User: The target is an acetyltransferase from Bacillales, and the binder is a 64-residue minibinder.

Target sequence: MLCRYKKANEKIAMGLLSFMPEHKDVKKLQETICQYNSDPNWQLYLWKQDDDYIGLVGVEIKDNKWIVRHISVDPSHRGEGVGVEMIRKLYEMDVCGSIAADELTEPFIQKCLTMLEEADEEV

Starting binder: NLPSEENLRVLVELIFYFYERIARRMGIKTEEEIENYYRMVLKESVGFSSEAAEAFIKVYRKLR

What does the site look like?

Expert: The target offers a helical stretch with hydrophobic I12, M14, L16, F19 and V26, a strand carrying D52 and Y53, and a largely polar loop from D74 to E80. The binder meets these with two helices and a loop. All structures and outcomes here are computed, and none has been checked by experiment.

User: Taking the starting binder as the current lead, what does N7M+F48V do?

Expert: It brings a large predicted loss. Binder N7, in helix 1, hydrogen-bonds to the backbone of target K24 and V26, while F48, in the binder's loop, rests against K24. The variant cannot be placed reliably on the target. Methionine lacks asparagine's amide and valine is smaller than phenylalanine, so either mutation could be responsible.

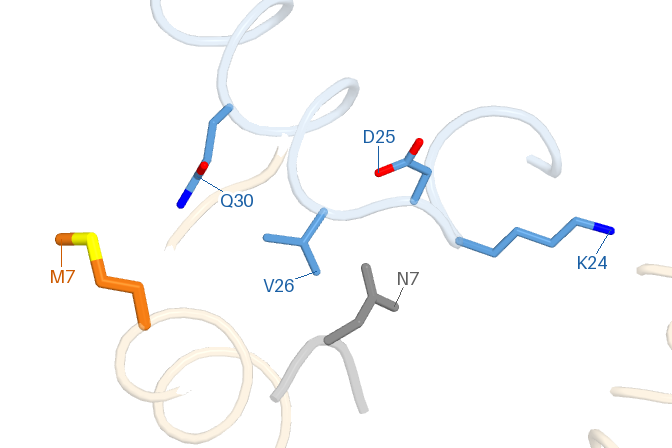
N7M overlaid on the earlier pose, with the old side chain gray, the new one orange, and target K24, D25, V26 and Q30 blue. These views use one predicted model apiece and draw its polar contacts as dashes; the text follows the consensus of the predictions, so the two can differ.

User: What about V41I+V46K, in helix 2?

Expert: Predicted binding is reduced. Binder I41 keeps valine's contacts with target F19 and P75, but K46 gives up F19 and only grazes P21. Hydrogen bonds from binder S45 to target R78 and from the binder's G47 backbone to target K24 also disappear. This step alone cannot separate the two mutations.

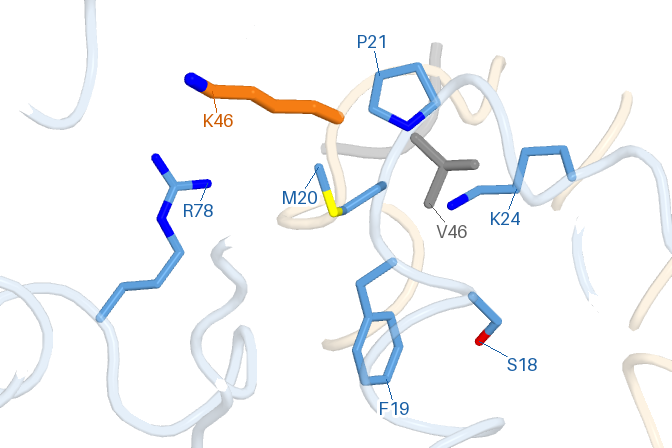
V46K with target F19, P21, K24 and R78.

User: How does Y17L fare?

Expert: It gives a predicted gain and becomes the current lead. In helix 1, tyrosine touches target I12, whereas leucine meets both K11 and I12. Binder R21 gains a hydrogen bond to the target's Y53 backbone, although binder I22 loses its packing against target S76. The smaller hydrophobic side chain may let the helix settle more comfortably.

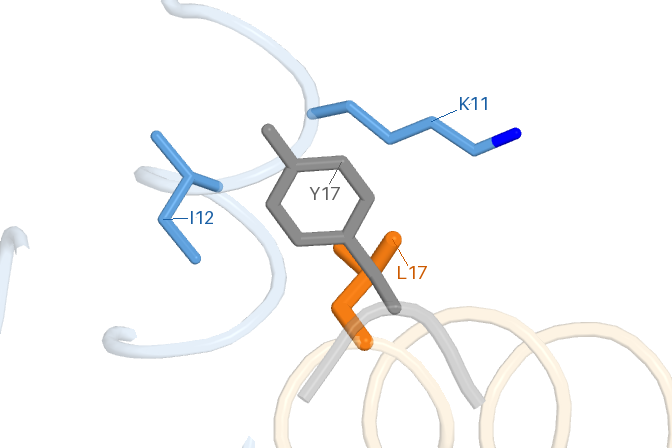
Y17L beside target K11 and I12.

User: And R25S?

Expert: The variant is a far poorer predicted binder. From helix 1, R25 lies against target S76 and H77, hydrogen-bonds to H77 and the S76 backbone, and forms a salt bridge with E80. With serine, no dependable binding arrangement emerges. It is probably too short to span this loop, and it has no charge to pair with E80.

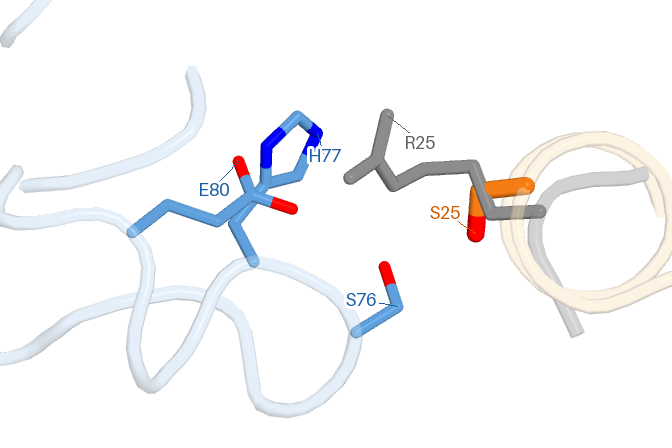
R25S superimposed on the earlier pose, with target S76, H77 and E80.

User: What happens with R21M, one turn away?

Expert: Predicted binding is sharply reduced. Binder R21 forms salt bridges with target D52 and D74 and hydrogen-bonds to the Y53 backbone, while the variant's placement is uncertain. A nonpolar side chain plausibly suits this acidic patch badly, since it offers the carboxylates no polar partner.

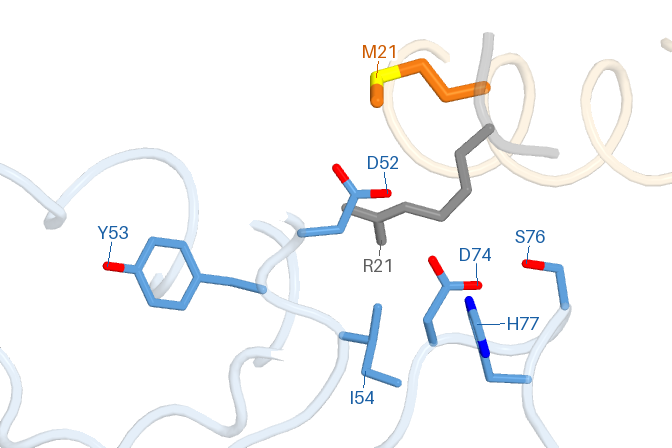
R21M overlaid on the earlier pose, near target D52, Y53 and D74.

User: What does L14F do?

Expert: It is predicted to diminish binding greatly. Binder L14, in helix 1, sits against target M14, and with phenylalanine there is no trustworthy model of the complex. Both are hydrophobic, so shape is the likely problem: the rigid ring may not fit against the target's helix.

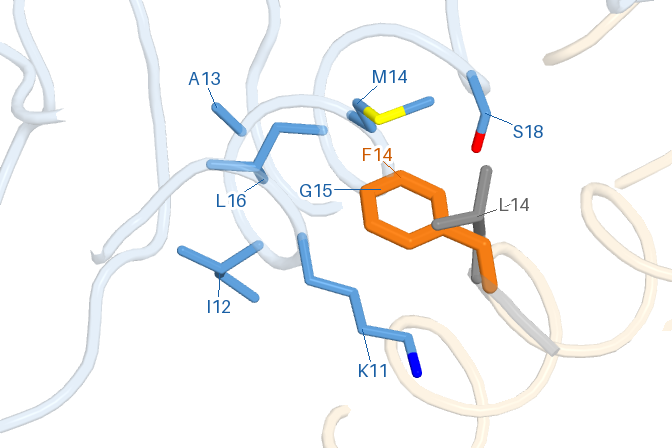
L14F placed on the earlier pose, with target K11, M14, G15 and S18.

User: And V46K by itself?

Expert: This is a large predicted loss. Again, valine's contact with target F19 gives way to a glancing one with P21. Binder V41 also loses target F19, and binder S45 and G47 lose their hydrogen bonds to target R78 and K24. Lysine alone is thus enough to do harm, perhaps because a compact hydrophobic residue holds this end of helix 2 in place.

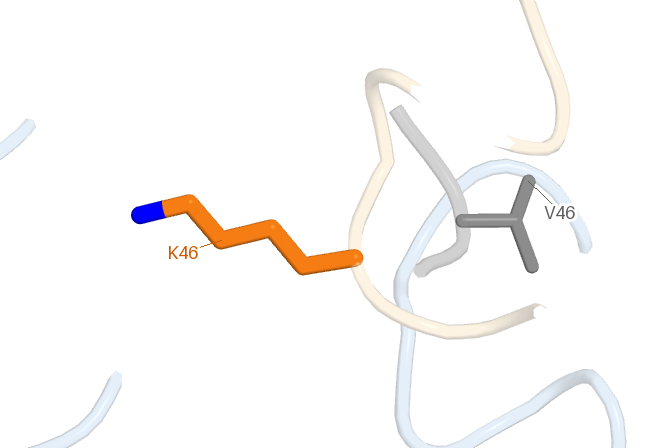
V46K, with the old binder superimposed on the new pose.

User: What comes of V41M?

Expert: Predicted binding is improved, and V41M joins Y17L in the current lead. Methionine touches target F19 and P75, just as valine does. Meanwhile, binder I15 loses its packing against target F19, and binder Y37 its hydrogen bond to the target's S76 backbone. These contacts do not explain the gain.

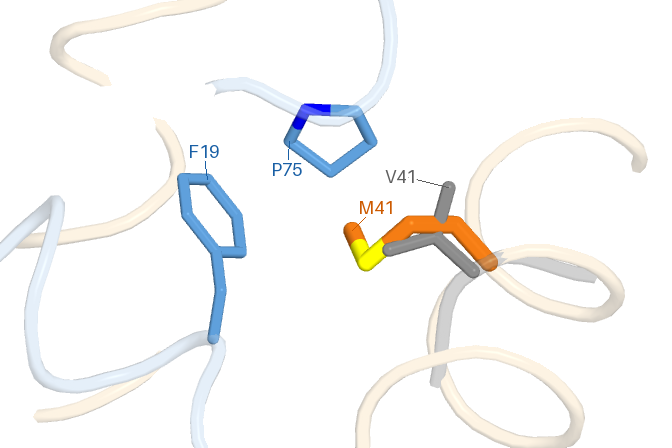
V41M beside target F19 and P75.

User: How about I15W+A23I, both in helix 1?

Expert: The pair makes a better predicted binder, and both are carried into the current lead. Binder I15 only brushes target S18 and F19, whereas tryptophan hydrogen-bonds to S18 and lies against F19. Its large ring and NH group seem suited to that mixed surface. Binder position 23 has no persistent target contact before or after, but neither mutation is tried alone, so the credit stays with the pair.

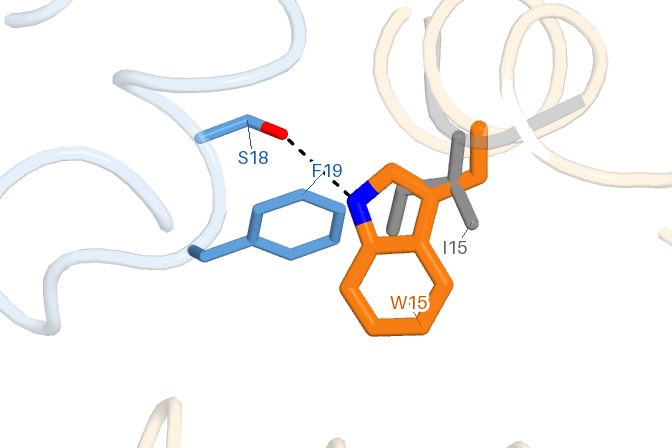
I15W beside target S18 and F19.

User: What does R21N do to this design?

Expert: Predicted binding is essentially unchanged, so the current lead stays. Arginine engages target D52, Y53 and D74, while asparagine just skims D52, D74 and S76. Binder R24 loses its salt bridge to target D52, but binder Y37 gains contact with target P75 and a hydrogen bond to its backbone, which may compensate. Set beside R21M, this suggests polarity matters more than charge here, though that step starts from a different lead.

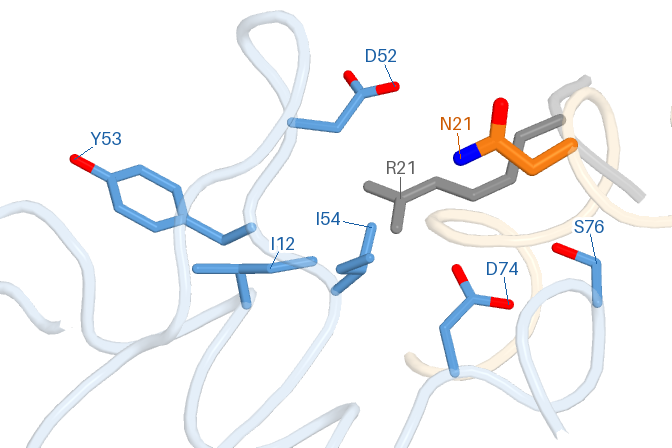
R21N with target D52, D74 and S76.

User: And M26L+S45D?

Expert: There is no clear predicted gain or loss. In helix 1, leucine gives up methionine's contact with target S76. In helix 2, aspartate turns serine's hydrogen bond with target R78 into a salt bridge. Binder Y37 picks up target P75, while binder R24 loses its salt bridge to target D52. These changes may be minor or may cancel.

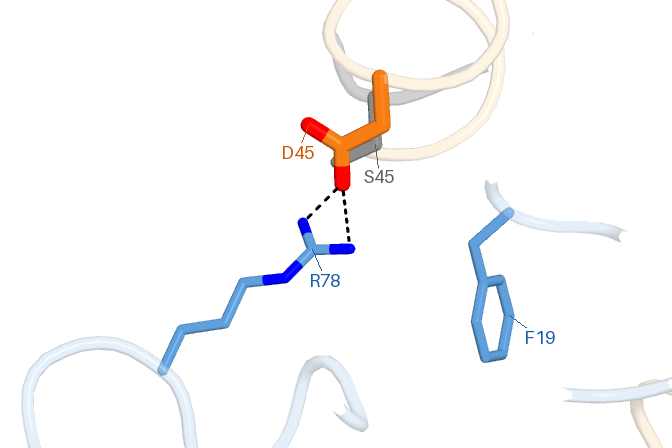
S45D near target F19 and R78.

User: What about V10I+S45E?

Expert: Predicted binding stays about level. Binder position 10, in helix 1, touches target V26 with either side chain, and binder E45 replaces the hydrogen bond to target R78 with a salt bridge. Binder Y37 gains a hydrogen bond to the target's P75 backbone, while binder R24 again loses its pairing with target D52. Neither mutation is kept.

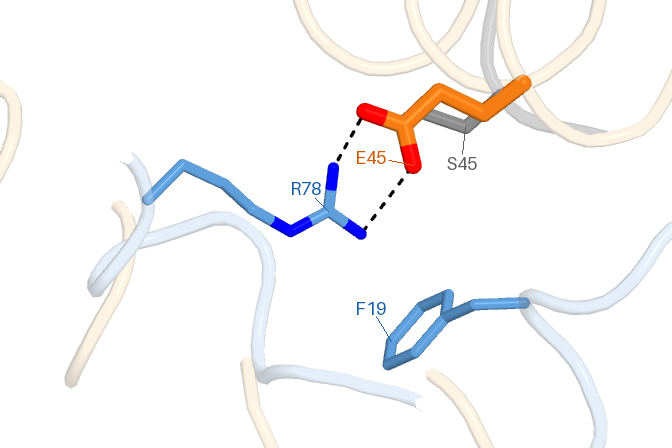
S45E near target F19 and R78.

User: What if M41V restores the original valine?

Expert: The result is a comparable predicted binder, and the current lead keeps M41. Both side chains contact target P75. Methionine's earlier advantage apparently depends on its surroundings, which now include I15W+A23I.

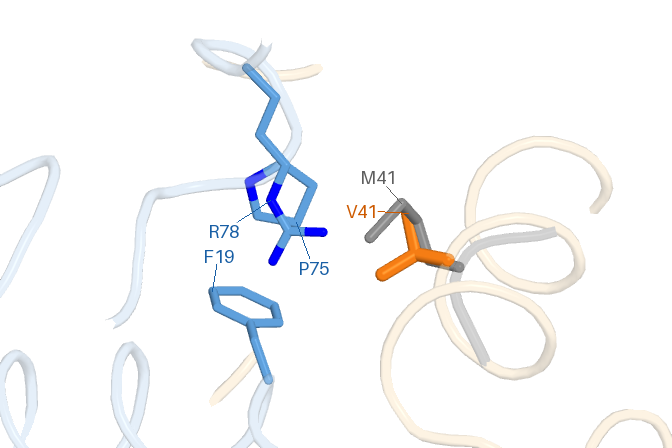
M41V with target F19, P75 and R78.

User: And S45D on its own?

Expert: It leaves predicted binding much as it is. The hydrogen bond to target R78 becomes a salt bridge, with nothing shifting elsewhere. The added attraction may be offset by the cost of drawing charged groups away from water.

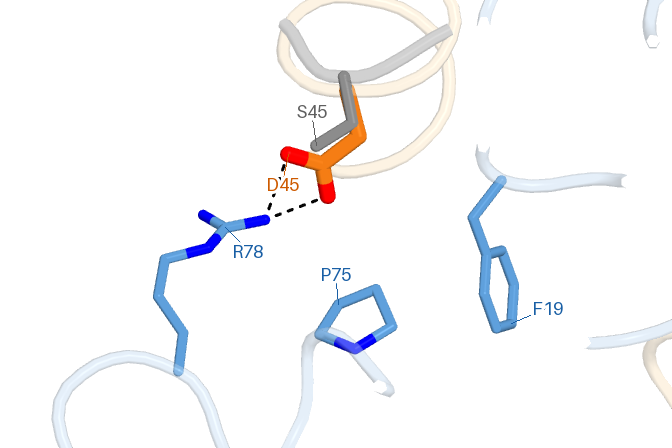
S45D with target F19, P75 and R78.

User: How does S45T compare?

Expert: Its predicted effect is neutral too. Threonine preserves serine's hydrogen bond to target R78 and adds packing against F19 and R78. Serine stays, and the position appears to accept various polar partners for that arginine.

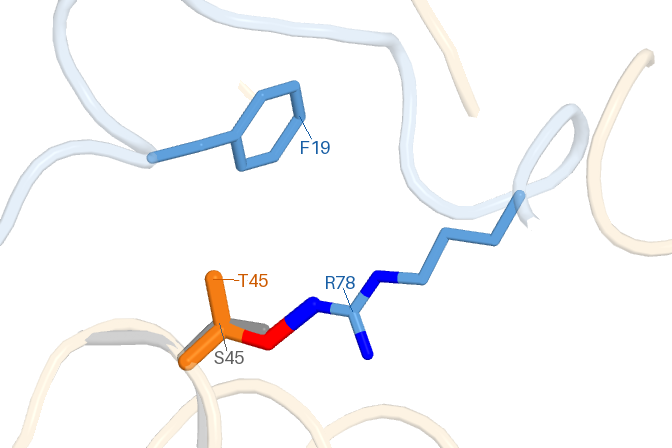
S45T beside target F19 and R78.

User: What does R21K do?

Expert: Predicted binding hardly moves. Lysine forms salt bridges with target D52 and D74 but lacks arginine's hydrogen bond to the Y53 backbone, and binder R24 loses its bridge to target D52. This fits an acidic patch that tolerates several polar side chains.

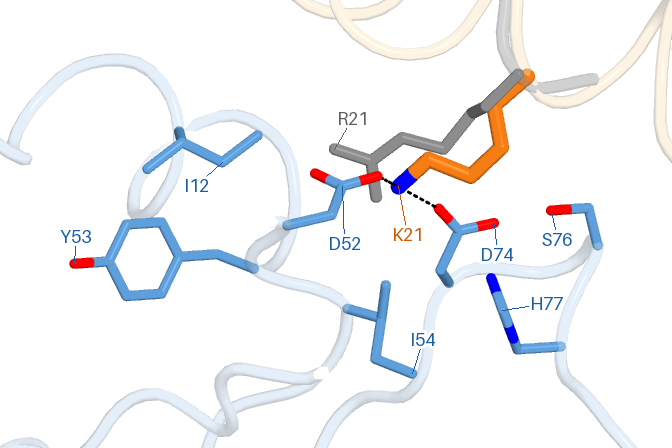
R21K with target D52, Y53 and D74.

User: And I22H, next along helix 1?

Expert: The variant roughly matches the current lead in predicted binding and is not kept. Isoleucine scarcely reaches target S76, whereas histidine hydrogen-bonds to D74. Binder L14 gains contact with target K11, but binder F18 loses target D74, so the exchange may be an even one.

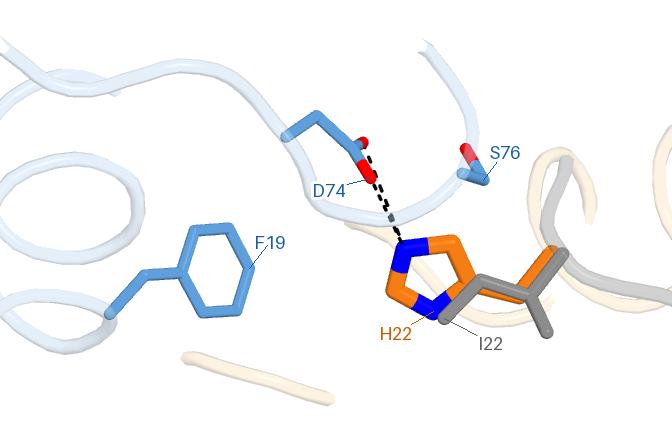
I22H near target F19, D74 and S76.

User: What happens with F18W?

Expert: A large predicted loss follows. Binder F18, in helix 1, nestles among target I12, G15, L16, F19 and D74. Tryptophan keeps the helical contacts and hydrogen-bonds to D74, while binder L17 loses target I12. The contacts hardly account for so large a drop, though the bigger ring may crowd a snug pocket.

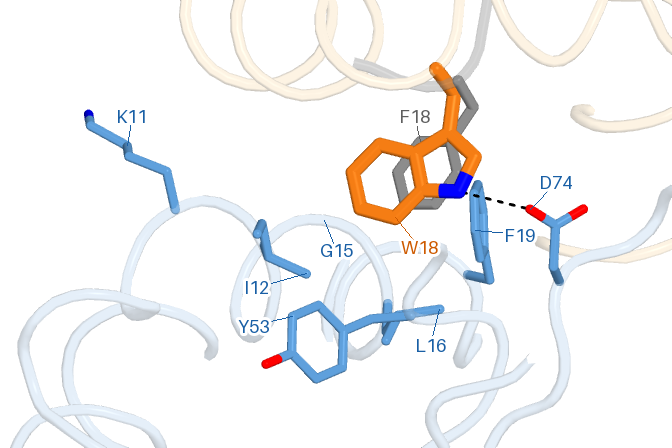
F18W among target I12, G15, L16, F19 and D74.

User: And W15F+Y37F?

Expert: Together they are predicted to diminish binding severely. Binder W15 hydrogen-bonds to target S18 and rests on F19, while binder Y37, in helix 2, makes only faint contact with target P75 and S76. The variant has no reliable placement. Each mutation removes a hydrogen-bonding group; losing the bond to S18 is a plausible cause, but neither is isolated.

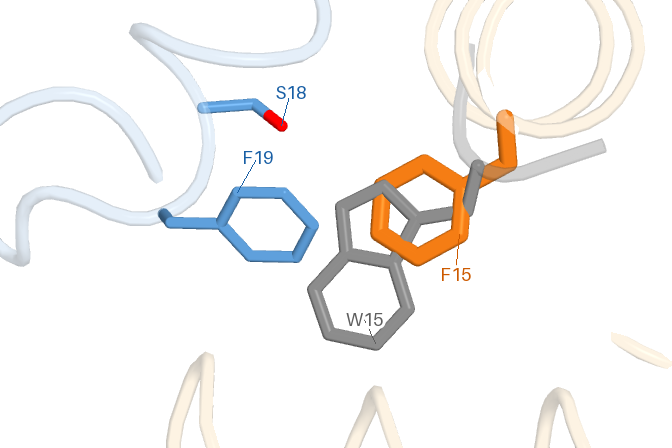
W15F overlaid on the earlier pose, with target S18 and F19.

User: Which design is best overall?

Expert: The one carrying I15W+Y17L+A23I+V41M. It is a far better predicted binder than the start, and its interface is modelled with confidence.

Final binder: NLPSEENLRVLVELWFLFYERIIRRMGIKTEEEIENYYRMMLKESVGFSSEAAEAFIKVYRKLR

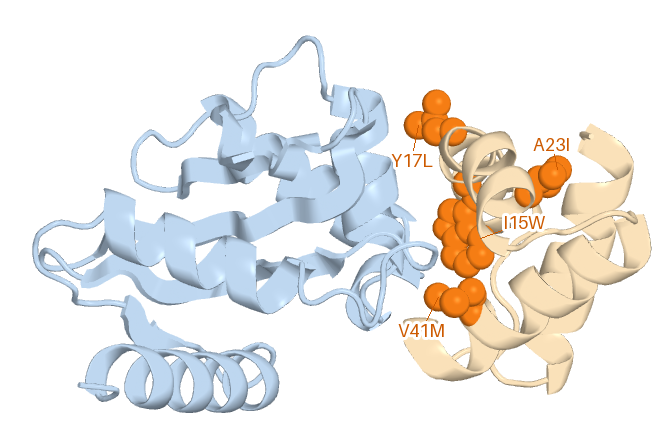
The whole final complex, with the target pale blue, the binder pale orange, and side chains that differ from the start as orange spheres.

User: What does this target want from a binder?

Expert: The predictions favor a closely fitted hydrophobic face on helix 1, with binder L14, L17 and F18 against the target's helical surface from K11 to F19. Binder W15, introduced alongside I23, adds a ring against target F19 and a hydrogen bond to S18. Further along, they favor a polar residue at binder position 21, facing target D52 and D74, and arginine at binder position 25, reaching target S76, H77 and E80.

On helix 2, they favor compact, hydrophobic V46 against target F19. Binder position 41 takes methionine or valine in the final design, and position 45 accepts serine, threonine or an acidic residue opposite target R78. Binder N7 and F48, around target K24, are best retained, since replacing them together is a large predicted loss.

The changes to avoid in the binder are bulkier rings at 14 and 18, nonpolar methionine at 21, a short side chain at 25, lysine at 46, and phenylalanine at 15 and 37 together. An extra hydrogen bond or salt bridge does not by itself ensure a predicted gain.